Nanobody substitutions against a DUF5659 domain-containing protein

The starting design is a 118-residue nanobody (VHH) modelled on a helical surface of a DUF5659 domain-containing protein from Planctomycetaceae. All structures and effects described here come from structure prediction, with no binding measurements behind them. Both chains are numbered sequentially, not by an antibody scheme.

Target: MSRSVNVVAMVKDGERFVFLFDAESAPQLLQTFGHYAADPELNFTWYDAAVLSQRVRQLQAEAKETTTKFRRSA

Starting nanobody: QVKLEESGGGLVQAGGSLRLSCAASGRTSSINAMGWFRQTPGKERELVAAIYFEDDITHYADSVKGRFTISRDNAKSTVYLQMNSLKPEDTAVYYCAAIVLAIEREYWGPGTQVTVSS

Here is the predicted structure of the unmutated complex.
Amino acid sequence: MSRSVNVVAMVKDGERFVFLFDAESAPQLLQTFGHYAADPELNFTWYDAAVLSQRVRQLQAEAKETTTKFRRSA
Amino acid sequence: QVKLEESGGGLVQAGGSLRLSCAASGRTSSINAMGWFRQTPGKERELVAAIYFEDDITHYADSVKGRFTISRDNAKSTVYLQMNSLKPEDTAVYYCAAIVLAIEREYWGPGTQVTVSS
């Protein structure tokens, strides 16, 4: 049985930041974005962390909204 | 437009505590995150703490973990930095900042000085 895996990614100045997550690992990923933003050796800012965090949260919210709408119509 | 104003800075002895406040005014309902940066002369600003408004997830620089706490008051669009167990190396100008992703903007306050005497 395969798990559903989501991807968020960002390209910045020729570098690629690619992150895989599922529902269980999403909280840890949000924390990882913060760690990256605090690392002075990465070309990764707190603004980038906010952008990627919003994308993660949007994916989670869309899954919850879709489930709710289908449950009501059933 | 968002305007940020810091308060609560000052002089404090090592081991002491200080609480910074940052009041946001203007179009504050679309703020995605707020945070605190600090800067010493000759160095770049460094992120100290951030809070993301959708689910109040927080992050801290390693140098302040366990000593500083960021929090917010939803009713007032105000963010706080509780700084405990202060050290002389915490001496810096502290800047409040905010992100509004919908218009791709960062906003910054004018800064407040924190000086920790040994």

From CDR3, binder A97, I99, L101 and E106 together cover target W46, Y47, A50, V51 and Q54. Framework residues F37 and L47 meet target W46 and A37, respectively. In CDR2, Y52 touches target A50, I57 touches target L30, and H59 hydrogen-bonds to the backbone of target G34. Binder E54 and D55 lie against target R57, with D55 forming a salt bridge. The starting design is the first lead, and each mutant is built from and compared with the current lead. Substitutions always refer to the binder.

1. The predicted effect of V100->T, A102->R and I103->T on binding is neutral. These CDR3 positions make no lasting contact with the target before or after substitution, which probably explains why they accept more polar side chains. The starting design remains the current lead.

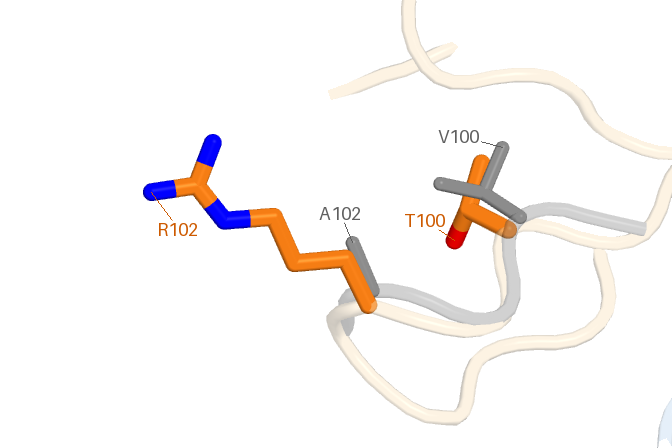
V100->T and A102->R, with no target residue near enough to draw; in close-ups, old side chains are gray, new ones orange and target residues blue. Only one of the repeated predictions is pictured each time, with dashes for its possible hydrogen bonds; a bond that most other predictions lack is treated as absent in the text.

2. The model suggests that I99->N with E106->I leaves affinity far lower than before. In the current lead, these CDR3 residues both touch target Y47, and I99 also reaches target W46 and A50. The mutant cannot be placed reliably and is dropped. A polar amide is plausibly a poor substitute for isoleucine on this hydrophobic patch, although the loss of glutamate may also matter.

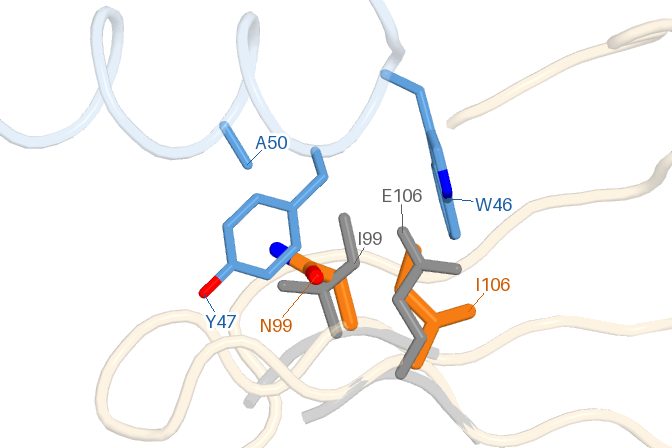
I99->N and E106->I, overlaid on the earlier pose beside target W46, Y47 and A50.

3. For predicted binding, A50->P with I57->F is beneficial. In CDR2, proline rests against target W46, which alanine only grazed, and phenylalanine keeps the contact with target L30 while extending to Q31. Both add nonpolar surface, so either or both could account for the gain. This mutant becomes the current lead.

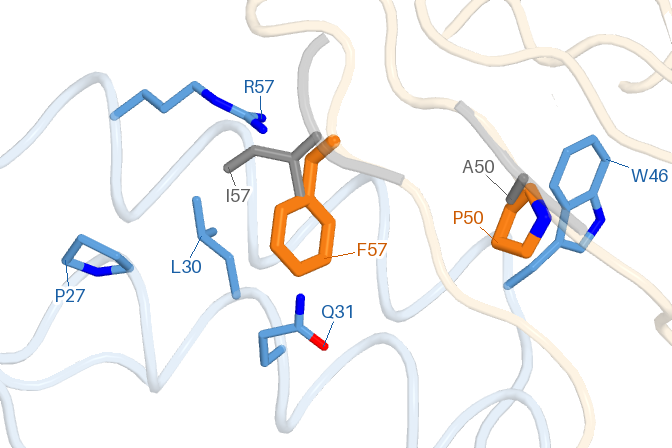
I57->F and A50->P with target P27, L30, Q31, W46 and R57.

4. The computed effect of D56->G and I99->L is a reduction in binding. CDR2 position 56 has no stable contact in either form. Leucine at 99 retains target W46 and Y47 but loses A50, and binder L101 loses target Q54. The differently branched side chain may fit this pose less well, or glycine may loosen CDR2. Neither substitution is kept.

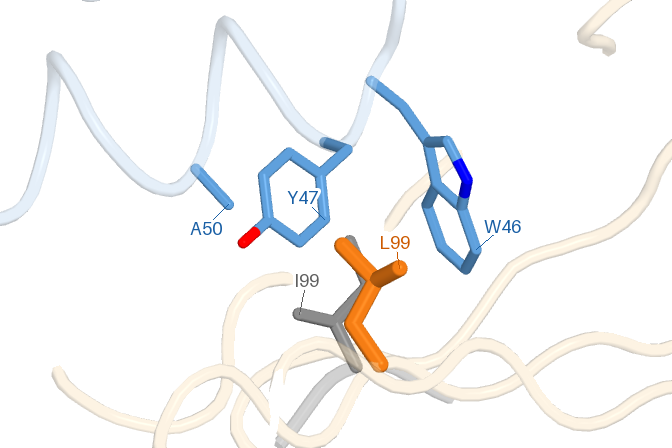
I99->L with target W46, Y47 and A50.

5. H59->K with I99->L is predicted to leave affinity lower than before. Lysine in CDR2 preserves the histidine's contacts with target G34 and H35 and adds a hydrogen bond to H35, while L99 again misses target A50. That recurring loss points to leucine as a cost in this setting, though it is not tested alone. The current lead stands.

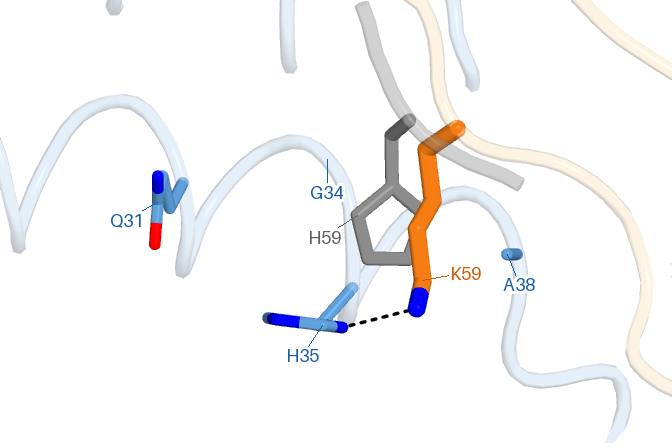
H59->K with target Q31, G34, H35 and A38.

6. For modelled binding, E54->K with D55->A is beneficial. Both CDR2 acids in the current lead form salt bridges with target R57, and both bridges disappear. Instead, binder K54 lies against target Q54, while A55 touches target S53 and hydrogen-bonds to target R57 through its backbone. N32 in CDR1 gains a hydrogen bond to target Q54, although binder H59 loses target H35, and I99 and L101 lose target A50. The salt bridges may be worth less than the new fit along the helix, since water competes for exposed charges. This mutant becomes the current lead.

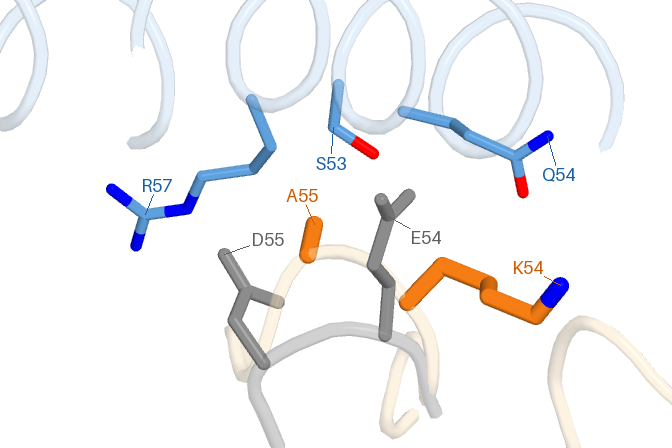
D55->A and E54->K with target S53, Q54 and R57, the old binder overlaid on the new pose.

7. The expected effect of A97->I, A98->L and E106->W is a large reduction in binding. In the current lead, A97 contacts target W46, A98 only brushes it, and E106 meets target Y47. The mutant has no dependable placement and is discarded. Three larger CDR3 side chains may overcrowd the space around these aromatic rings.

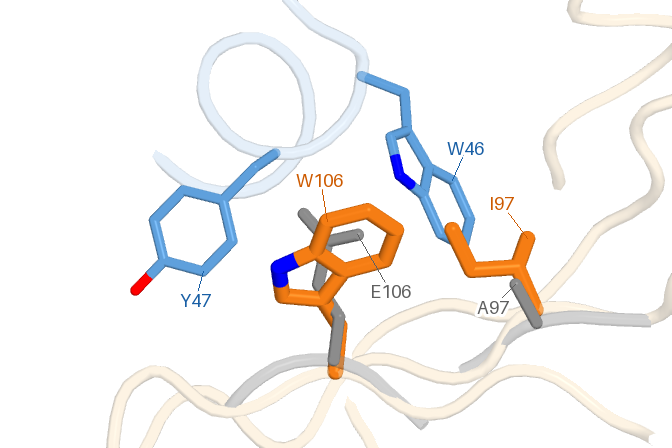
E106->W and A97->I, overlaid on the earlier pose beside target W46 and Y47.

8. The model suggests that A55->E with E106->Y leaves affinity much lower than before. Glutamate at 55 touches target S53 and R57 but lacks the alanine's backbone hydrogen bond, and binder K54 moves from target Q54 to R57. Tyrosine at 106 adds contact with target W46 and a hydrogen bond to the backbone of Y47. Binder A33 and Y52 also gain interactions with W46. These gains do not explain the decline, which may reflect the disturbed CDR2 arrangement. The current lead is unchanged.

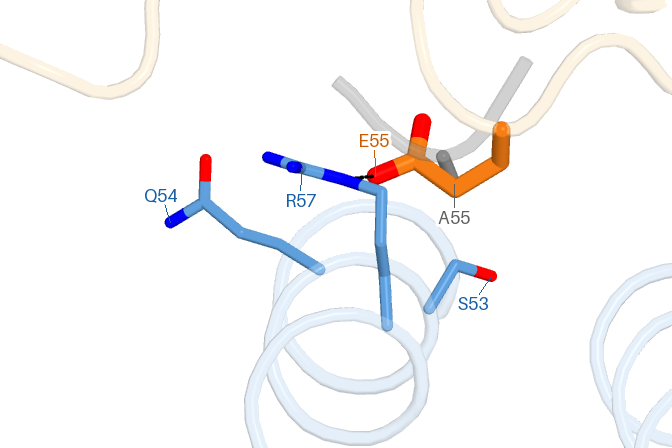
A55->E with target S53, Q54 and R57.

9. For predicted binding, the combination of F53->V, I99->L and I103->T is beneficial. Positions 53 in CDR2 and 103 in CDR3 stay clear of the target, and L99 touches target W46 and Y47 just as isoleucine did. Elsewhere, binder A33 gains target W46, A55 gains target Q54, and the D56 backbone hydrogen-bonds to target R57, while F57 loses target Q31. Unlike in mutants 4 and 5, position 99 has no contact with target A50 to lose, which may make leucine acceptable. V53 could help CDR2 settle, but no substitution is isolated. All three are carried forward in the new lead.

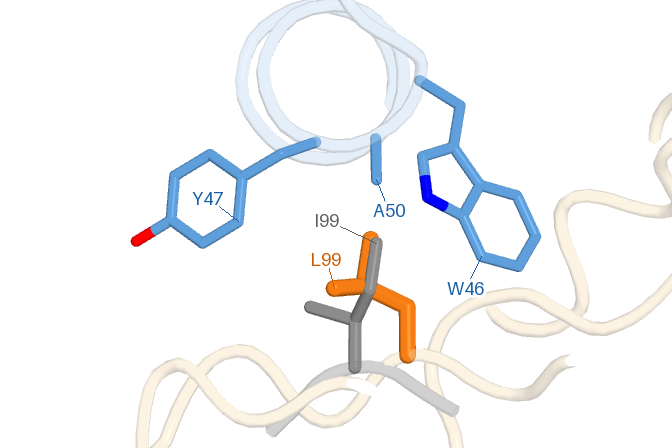
I99->L beside target W46, Y47 and A50.

10. The computed effect of D56->Y and F57->H is a sharp reduction in binding. The nanobody shifts: position 56 trades its backbone bond to target R57 for contact with target L42, and position 57 leaves target L30 and S53 for T32 and H35. Binder L47, Y52 and K54 lose target A37, W46 and Q54, respectively. A more polar ring may suit L30 poorly, and the bulky tyrosine may encourage the shift. The mutant is not retained.

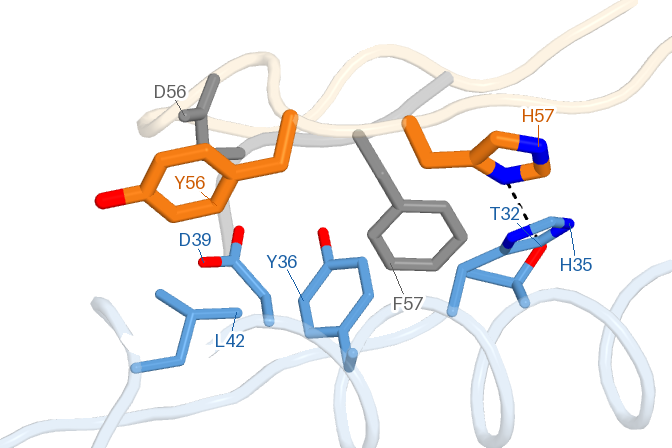
F57->H and D56->Y with target T32, H35, Y36, D39 and L42, the old binder overlaid on the new pose.

11. D56->S with L99->I is predicted to leave affinity far lower than before. The nanobody adopts a different pose, in which S56 lacks the backbone bond to target R57 and I99 meets target V7, V18 and L20 instead of W46 and Y47. Isoleucine served at 99 in earlier leads, so suspicion falls on the loss of aspartate, which may help shape the CDR2 turn. The current lead stays.

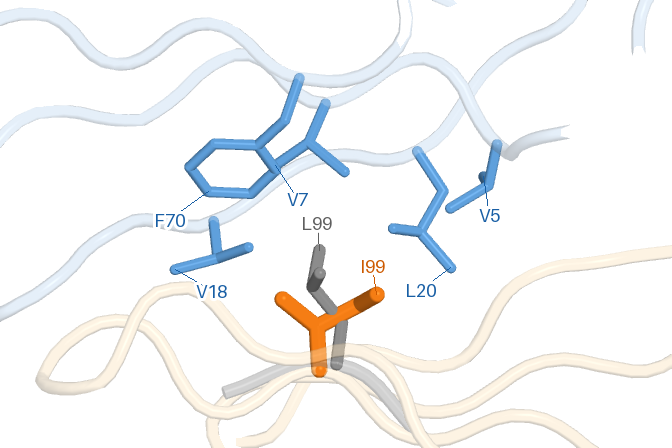
L99->I with target V5, V7, V18, L20 and F70, the old binder overlaid on the new pose.

12. For modelled binding, K54->E with F57->L is very harmful. Glutamate touches target Q54 as lysine did, without recovering its earlier salt bridge. Leucine keeps target L30 but does not reach S53. Binder A55 also loses target Q54, and D56 loses its backbone bond to target R57. The smaller side chain, the charge reversal or both may unseat CDR2, and neither is kept.

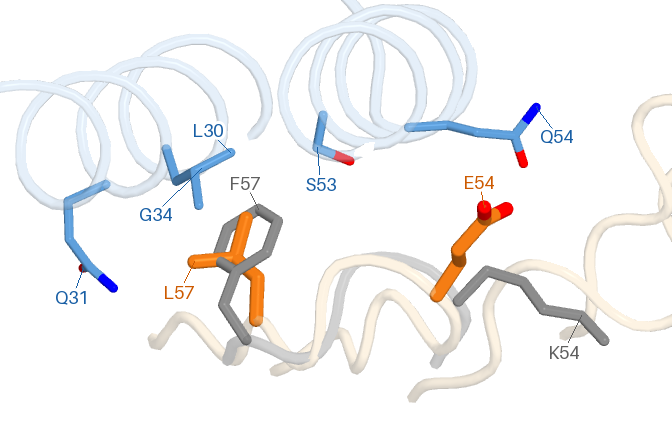
F57->L and K54->E with target L30, Q31, G34, S53 and Q54.

13. The expected effect of H59->G, A97->I and E106->F is a large reduction in binding. In the current lead, H59 lies against target G34 and H35 and hydrogen-bonds to the H35 backbone, A97 touches target W46, and E106 hydrogen-bonds to W46. Glycine and phenylalanine cannot supply those side-chain bonds, and isoleucine may crowd the tryptophan. The model finds no reliable arrangement, and the mutant is dropped.

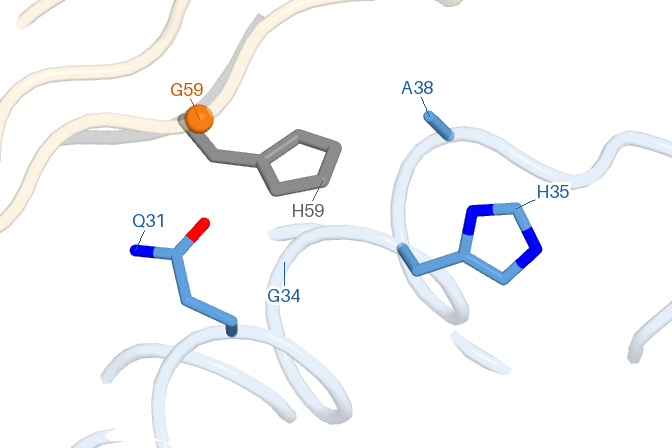
H59->G, overlaid on the earlier pose beside target Q31, G34, H35 and A38.

14. The model suggests that N32->S with F57->S leaves affinity much lower than before. The shorter serine in CDR1 loses the hydrogen bond to target Q54, and serine at 57 keeps target L30 but not S53. As in mutant 12, binder A55 loses target Q54 and D56 loses target R57, suggesting that the phenyl ring helps hold CDR2 in place. Binder E104 also loses target Y47. The current lead is retained.

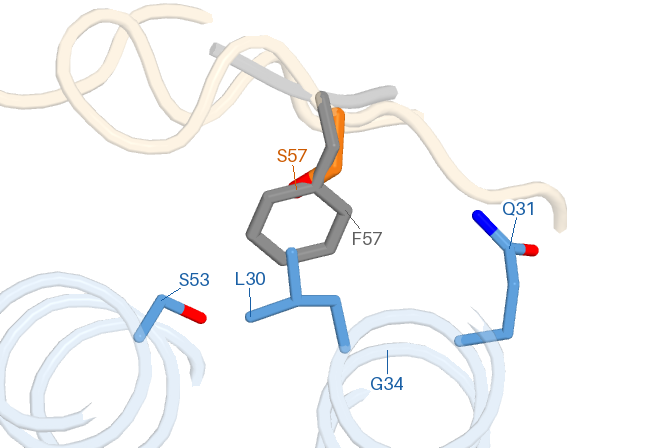
F57->S with target L30, Q31, G34 and S53.

15. For predicted binding, G35->E with Y52->I is strongly harmful. In the current lead, G35 in CDR1 just skims target W46, and Y52 in CDR2 spans target W46, A49 and A50. The mutant cannot be positioned with confidence and is discarded. Glutamate probably forces bulk and charge into a tight space, while isoleucine lacks the tyrosine's broad ring.

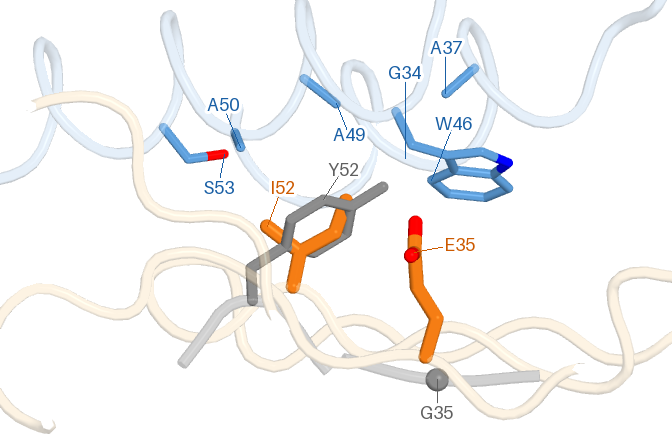
Y52->I and G35->E with target G34, A37, W46, A49, A50 and S53.

16. The computed effect of A97->I and L101->M is a steep reduction in binding. The nanobody takes a different pose, with position 97 moving from target W46 to V5, and position 101 from target Y47, A50 and V51 to A9 and V18. All three mutants containing I97 lose the lead's pose, consistent with crowding at W46, although methionine may contribute here. Neither substitution is adopted.

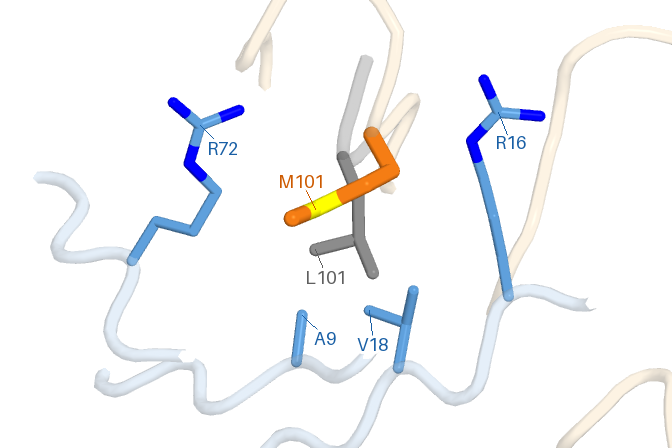
L101->M with target A9, R16, V18 and R72, the old binder overlaid on the new pose.

The best design overall is mutant 9, which carries A50->P, F53->V, E54->K, D55->A, I57->F, I99->L and I103->T. It is predicted to bind far better than the starting design, with a confidently modelled interface.

Final nanobody: QVKLEESGGGLVQAGGSLRLSCAASGRTSSINAMGWFRQTPGKERELVAPIYVKADFTHYADSVKGRFTISRDNAKSTVYLQMNSLKPEDTAVYYCAALVLATEREYWGPGTQVTVSS

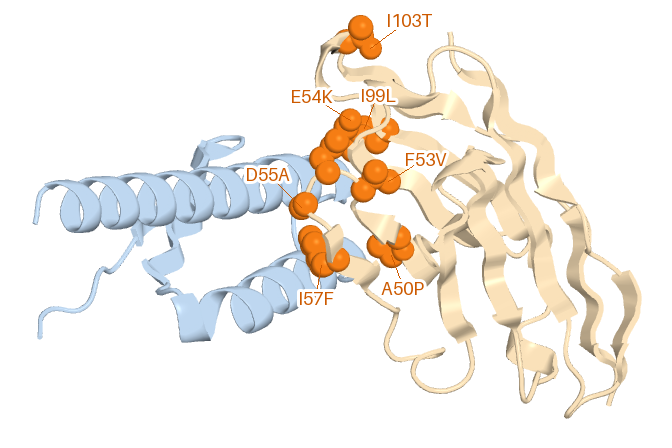
The final complex, with the target in pale blue, the binder in pale orange and side chains that differ from the start as orange spheres.

The predictions favor a close, largely nonpolar fit around target W46, Y47 and A50, though every substitution was assessed in combination with others. Binder F37, P50, Y52, L99 and L101 provide this cover, with small residues at 33, 35 and 97 apparently leaving room for the tryptophan. Position 99 suits leucine or isoleucine, depending on its surroundings. Along the neighboring helical surface, the model prefers binder F57 against target L30 and S53, and H59 against target G34 and H35. Near target Q54 and R57, it favors hydrogen bonds from binder N32 and the backbones of A55 and D56, alongside K54, over the earlier salt bridges.

The changes to avoid, by the same predictions, are added bulk at binder 35 or 97, loss of the aromatic residues at 52 or 57, a return to acids at 54 or 55, and replacement of D56. Large hydrophobic or aromatic residues in place of E106, which hydrogen-bonds to target W46, also appear only in mutants predicted to bind far worse.